Minibinder design against the Bacillaceae ascorbate-specific PTS system EIIA component

Target sequence: MIREEIQGVDFKMSLIENNSILLNQEADTWQEAVKMVVDLLVKAGTVTEEYYDKIIKSTEELGAYYILCPKMAMPHARPGDYVLKDSFSFLTLKKPVLFPGEQEVDVLVCLAATNSDNHLEQALPQIATFFSQDQIFEKIYRSATAEDLLKLI

Starting binder: EEAEDLKFEVKELMERMRRLRSSSDDGDSDYFSPERMKEIIELFIKIYSLIDQLEDEEEDEDDDDDD

Computed backbone of the complex, before any changes:
Amino acid sequence: MIREEIQGVDFKMSLIENNSILLNQEADTWQEAVKMVVDLLVKAGTVTEEYYDKIIKSTEELGAYYILCPKMAMPHARPGDYVLKDSFSFLTLKKPVLFPGEQEVDVLVCLAATNSDNHLEQALPQIATFFSQDQIFEKIYRSATAEDLLKLI
Amino acid sequence: EEAEDLKFEVKELMERMRRLRSSSDDGDSDYFSPERMKEIIELFIKIYSLIDQLEDEEEDEDDDDDD
Repeated sequence: MIREEIQGVDFKMSLIENNSILLNQEADTWQEAVKMVVDLLVKAGTVTEEYYDKIIKSTEELGAYYILCPKMAMPHARPGDYVLKDSFSFLTLKKPVLFPGEQEVDVLVCLAATNSDNHLEQALPQIATFFSQDQIFEKIYRSATAEDLLKLI
Repeated sequence: EEAEDLKFEVKELMERMRRLRSSSDDGDSDYFSPERMKEIIELFIKIYSLIDQLEDEEEDEDDDDDD
């Protein structure tokens, strides 16, 4: 029932289908962290390599407008030819990196949407719901495997 | 110019969103409450719309913008 009526992307199922969870990594810069979380989607075939470049350009021009709560960034760019399928990836870092605006981030959820309605109507609310859970960051930090993380969604 | 006005608005909304994230009600468990997150999402949607507009203007020009 739940998944059969989804007209956009389902957060949990996307992470499962794309094998796009990567935990406890190290990155020295925010660009490296963004590359890591986007590359999960490139490997899955849901975005092209240009998606990373669009995210970097937008962030450098405008700042990290996609940091929705402390420690968590949602790197993304507007839909375009470089998004082949609506998808998510999930990355955690052992140590936070500074994003523009001196904002520390150690959890990244990359969102790729084929159109703005899927981004705003489907994907964004799911991320908001997940990060509104009680003690969600402590639970994320305790996750050692993708299976551990998936139990939280 | 219009692009510069859009960038200024984006920066103002980002700062307002950052202040919302820095809530002073810690003992309430509401920092990540659905209500607080909803306010943040509303600001993000405005920012997203302005960025979409900005990118259209910087690419320019001749997009026929007829929906």

All structures and binding outcomes here are computed predictions, with no measured affinities behind them.

Trial 1. K11G/E59A left predicted binding about the same, and the starting design remained the baseline. Binder K11, on the first helix, lost its light contact with target E61 and L62. E59, on the second, lost its salt bridge to target R78. Neither contact appeared essential.

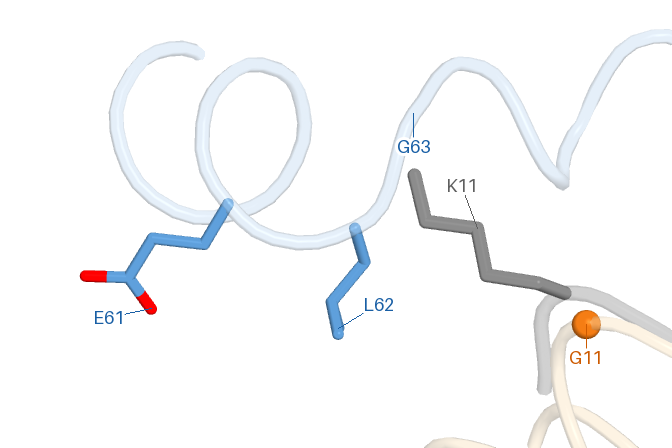
K11G near target E61, L62 and G63, with the old side chain gray, the new one orange and the target's residues blue. Only one of the repeated predictions is pictured each time, with dashes for its possible hydrogen bonds; the text counts only contacts that most of the models share.

Trial 2. D30I/S49K was predicted to bind better and became the baseline. In the binder's loop, D30 had made no lasting contact, whereas isoleucine settled against target P70, K71 and F137, a surface suited to a nonpolar side chain. K49, on the second helix, only grazed target L120. The loop contact was the more visible gain, but either change could have contributed.

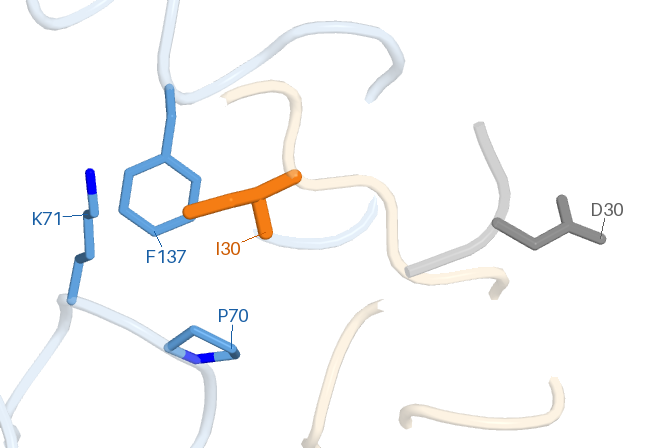
D30I with target P70, K71 and F137, the old binder overlaid on the new pose.

Trial 3. Y31F/I40L made little difference to predicted binding and was not kept. Without its hydroxyl, binder loop residue 31 no longer rested against target D134. On the second helix, L40 covered target L68 as isoleucine had.

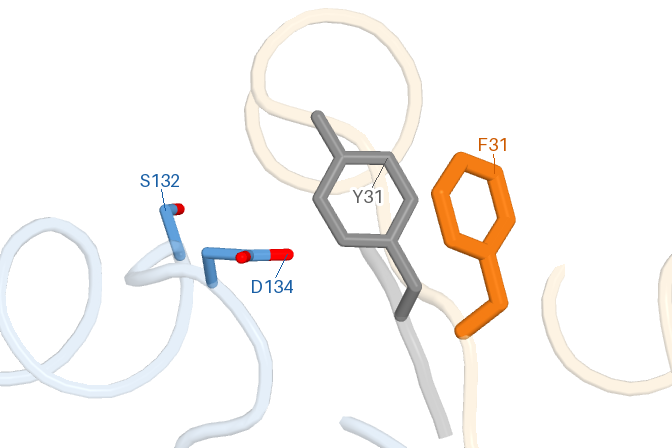
Y31F with target S132 and D134.

Trial 4. With K7Q/K49E, predicted binding was weaker, so the baseline stood. Neutral glutamine on the binder's first helix gave up K7's salt bridge to target E61, while E49 brushed target L120 as lysine had. Both changes made an acidic binder more negative, which may have been unfavorable near the target's own acidic residues.

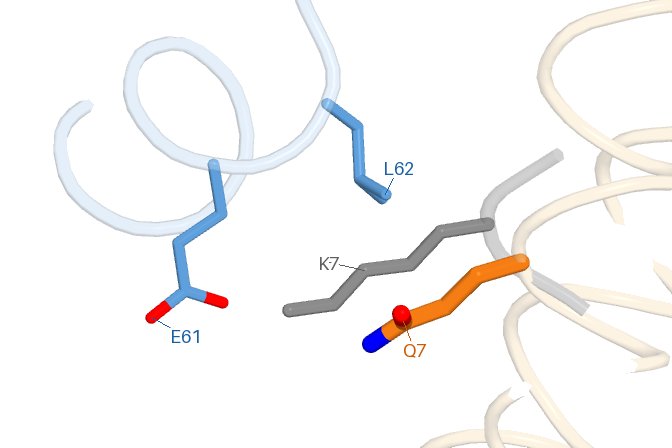
K7Q with target E61 and L62.

Trial 5. I40V/F44M was predicted to bind about as well as the baseline and was set aside. Binder V40 still reached target L68. F44, midway along the second helix, had lain against target Y65, L68, M74, H76 and L124; methionine touched Y66, L68 and M74. This largely hydrophobic patch apparently did not require an aromatic ring.

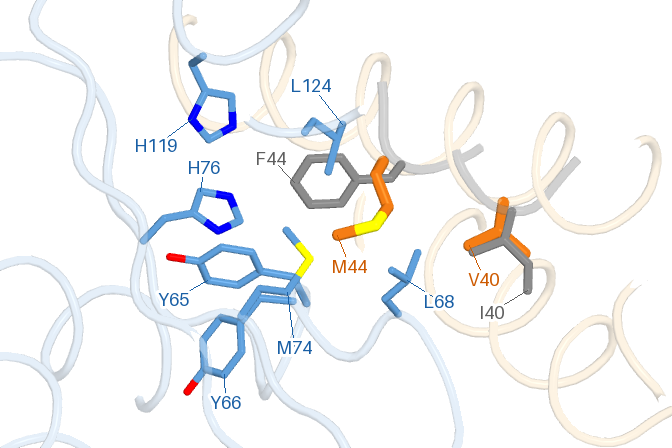
F44M and I40V with target Y65, Y66, L68, M74, H76 and L124.

Trial 6. D28V/I47F/L54Y/D56W was predicted to bind far worse and was dropped. Binder D28, in the loop, had been free of steady contacts. On the second helix, I47 had met target Y65, L54 had met L62, and D56 had paired with R78. The variant could not be placed reliably on the target, so crowding by the larger aromatic side chains was only a possible explanation.

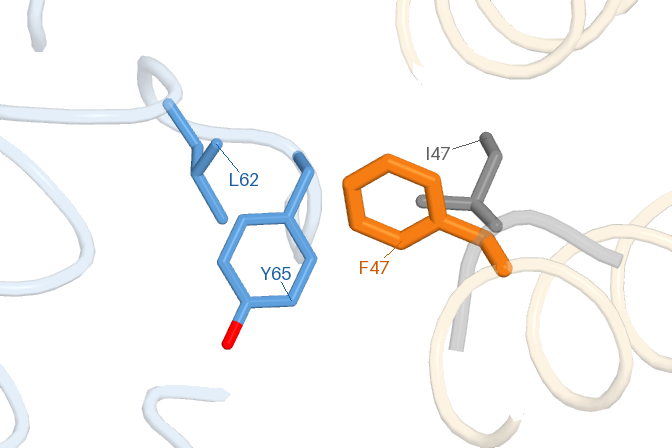
I47F with target L62 and Y65.

Trial 7. Predicted binding weakened with L54D/E58M, and neither change was kept. Binder D54 lost leucine's hydrophobic contact with target L62. M58 removed a negative charge near target E61 but found no partner. Putting a carboxylate in place of the leucine may have cost more than relieving the repulsion gained.

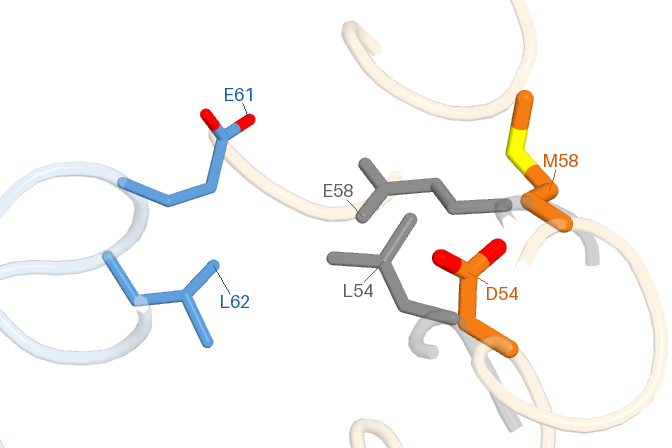
E58M and L54D with target E61 and L62.

Trial 8. K7V/R21K left predicted binding essentially unchanged, and the baseline stayed. Binder V7 traded the salt bridge with target E61 for nonpolar contact with L62, so that bridge was replaceable. Further along the first helix, K21 preserved arginine's hydrogen bonds to target Q103 and the backbone of I67, as another long, positive donor might.

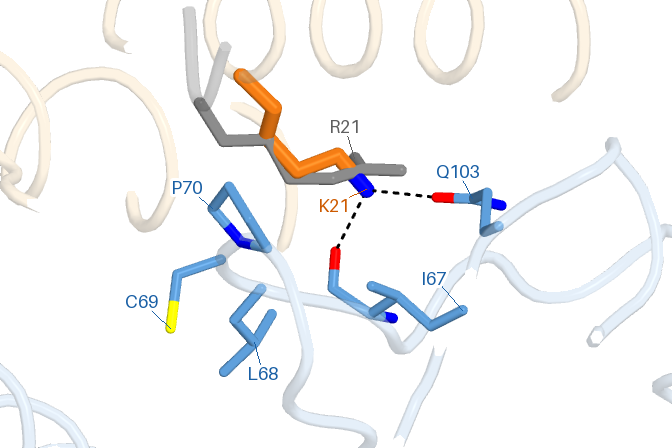
R21K with target I67, L68, C69, P70 and Q103.

Trial 9. For F32P/I41V/F44L/D67N, predicted binding was similar to the baseline's, and the changes were not adopted. Binder P32 kept target C69 but lost P70, V41 kept L124 but lost A128, and L44 kept Y65, L68 and L124 but lost M74 and H76. Residue 67, at the binder's end, stayed out of contact. Smaller nonpolar side chains seemed to cover enough of the surface.

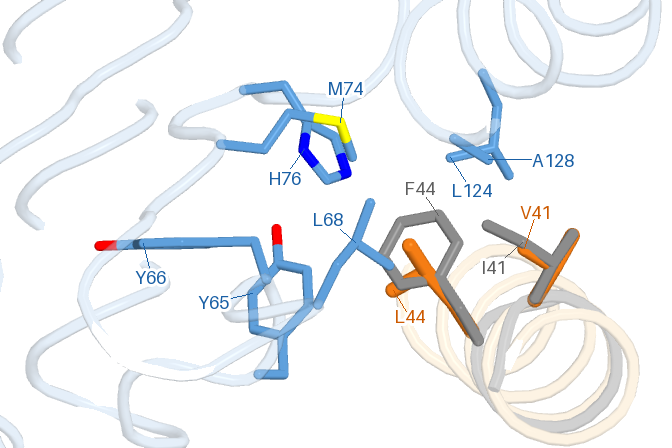
F44L and I41V with target Y65, L68, M74, H76, L124 and A128.

Trial 10. I30E/I40V produced no clear shift in predicted binding and was not carried forward. Binder V40 again held target L68, but E30 lost isoleucine's contacts with target P70, K71 and F137. The contacts did not explain why this cost so little, and the result cautioned against crediting I30 alone for trial 2.

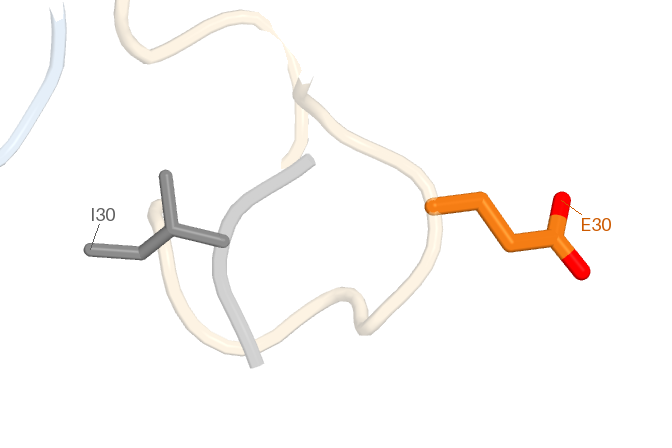
I30E, the old binder overlaid on the new pose, with no target residue near enough to draw.

Trial 11. K7M/R18S/R21N/L54T was predicted to bind worse and was discarded. The changes replaced binder K7, which paired with target E61; R18, which skimmed Q103; R21, which hydrogen bonded to I67 and Q103; and L54, which lay against L62. No dependable binding arrangement emerged, so the loss could not be traced to one position.

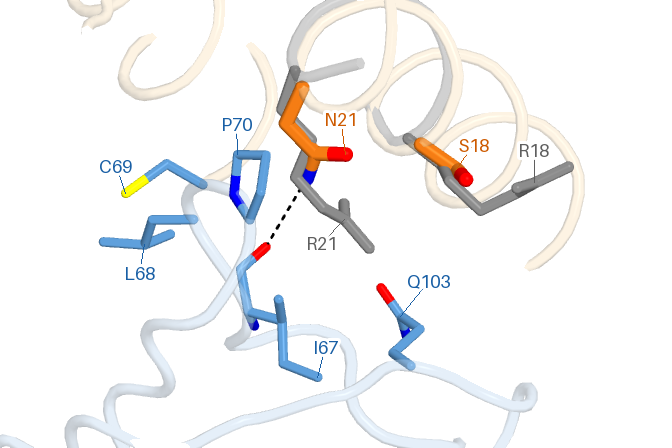
R21N and R18S with target I67, L68, C69, P70 and Q103.

Trial 12. V10I/F32M made predicted binding much stronger and became the baseline. On the binder's first helix, the larger I10 just reached target L62. In the loop, M32 kept phenylalanine's contacts with target C69 and P70 and added a backbone hydrogen bond to S132, which binder P34 now also touched. Flexible methionine may have let the loop seat better, although the changes were not tested separately.

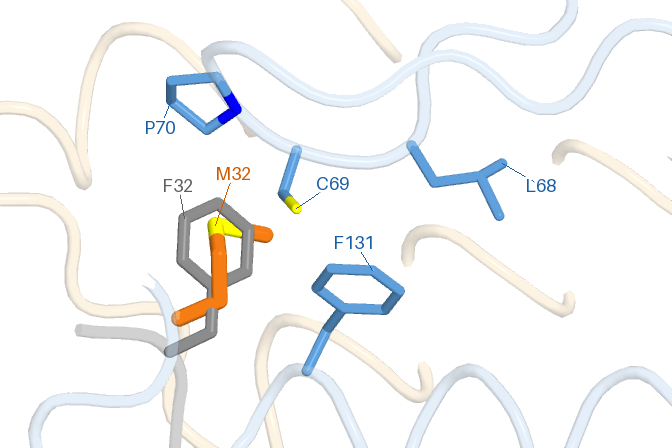
F32M with target L68, C69, P70 and F131.

Trial 13. Y31N/E55Q was predicted to bind much like the baseline, which was retained. Binder residue 31 exchanged a glancing contact with target S132 for one with Q135. On the second helix, Q55 replaced glutamate's salt bridge to target R78 with a hydrogen bond, suggesting that a neutral polar partner sufficed there.

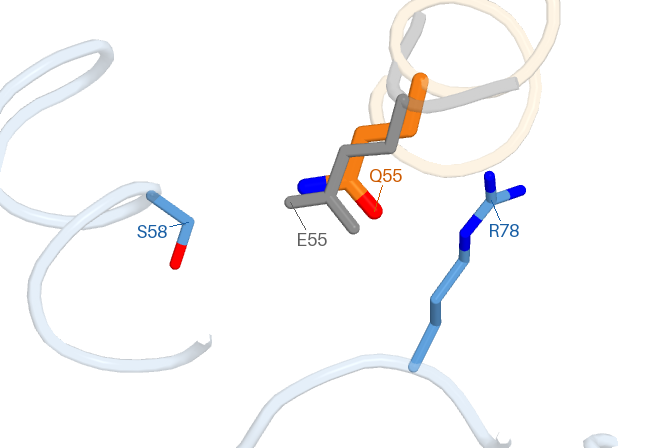
E55Q with target S58 and R78.

Trial 14. Predicted binding was much weaker with I30T/F44L, and the pair was dropped. Binder T30 kept target F137 but lost P70 and K71. L44 kept target Y65 and L124 but lost Y66, L68, M74 and H76. Each change, or a similar loss of contact, had been tolerated before, so the combination or the newly seated loop may have mattered.

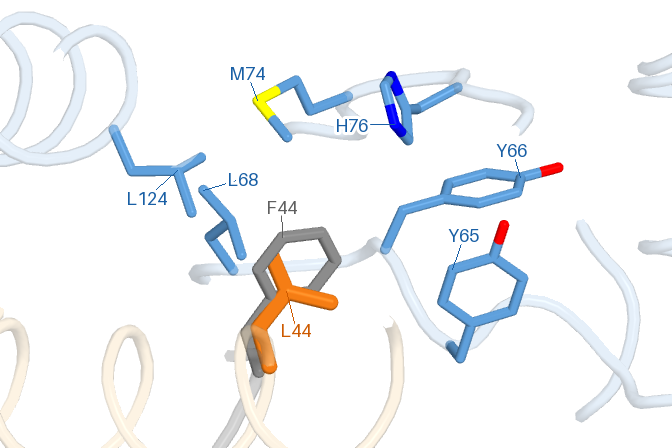
F44L with target Y65, Y66, L68, M74, H76 and L124.

Trial 15. I30Q/I51D was predicted to bind far worse, leaving the baseline in place. Binder Q30 retained only a faint contact with target F137. On the second helix, I51 had bridged target L62 and Y65, whereas aspartate reached only L62. A charge against this hydrophobic surface was probably costly, though the loop change may have shared the blame.

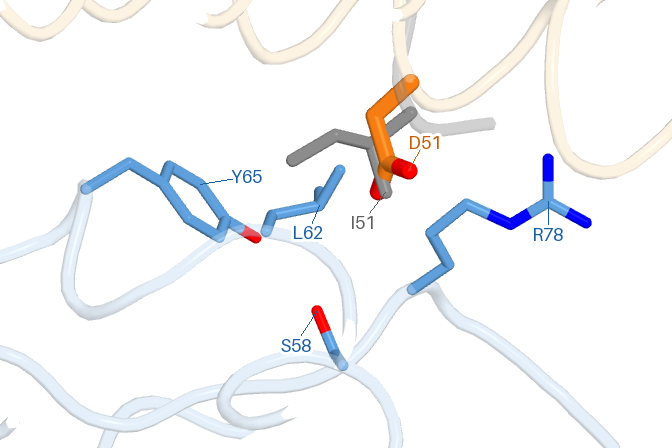
I51D with target S58, L62, Y65 and R78.

Trial 16. M14N/R21Q/D52H/D56Q gave weaker predicted binding and was not kept. On the binder's first helix, N14 held target Y65 but lost G63, and Q21 preserved the hydrogen bond to the I67 backbone. H52 merely leaned on target R78, and Q56 lost contact. Removing the salt bridges from D52 and D56 together was a plausible cause, but was not isolated.

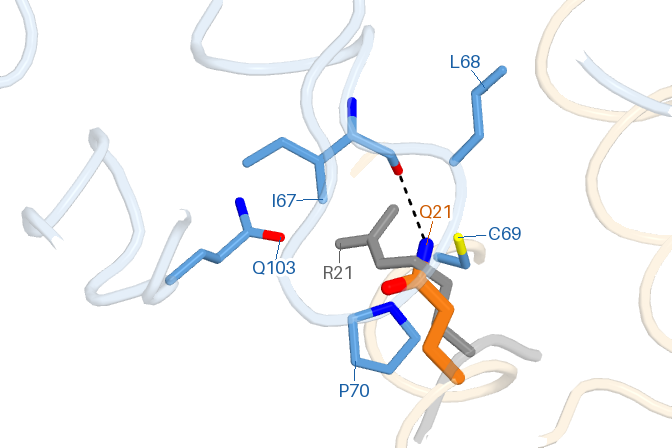
R21Q with target I67, L68, C69, P70 and Q103.

Trial 17. F44L/I45S/Y48D/E55Q was predicted to bind better and became the baseline. All the changes lay on the binder's second helix. L44 contacted target Y65, L68, H76 and L124, while S45 lost E121 and only grazed L124. Y48 had rested against target H76 and L120; aspartate instead hydrogen bonded to H76, a good chemical match for histidine. Q55 again hydrogen bonded to target R78. The new bond to H76 may have offset the lost bulk, but no change could be credited alone.

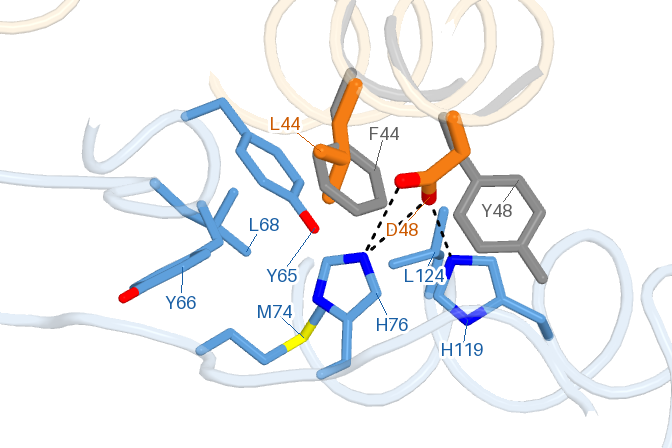
F44L and Y48D with target Y65, Y66, L68, M74, H76 and L124.

The best design came from trial 17 and was predicted to bind far better than the start, with a confidently modelled interface. It carried V10I/D30I/F32M/F44L/I45S/Y48D/S49K/E55Q.

Final binder: EEAEDLKFEIKELMERMRRLRSSSDDGDSIYMSPERMKEIIELLSKIDKLIDQLQDEEEDEDDDDDD

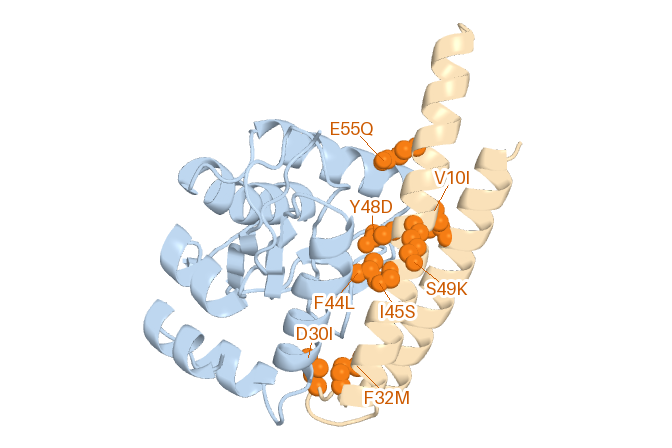
The final complex, with the target pale blue, the binder pale orange and side chains that differ from the start as orange spheres.

The predictions favored nonpolar coverage of the target's exposed loops: binder I10, M14, I47, I51 and L54 over target L62, G63 and Y65, and binder I40, I41 and L44 around target L68 and L124. Binder positions 40, 41 and 44 accepted smaller nonpolar residues, though the result at 44 depended on the accompanying changes. In the binder's loop, the best designs set I30 and M32 against target C69, P70, K71 and F137.

Around these patches, the predictions favored a long, positive donor at binder position 21 for the target's I67 backbone, and acids at 52 and 56 for target R78. Binder position 55 accepted glutamate or glutamine, and aspartate at 48 suited target H76. Designs were predicted to bind worse when they put acids at binder positions 51 or 54, crowded the second helix with aromatics, removed both D52 and D56, or made position 30 polar once M32 was present. Each of these warnings came from combined changes, so none was established for a single residue.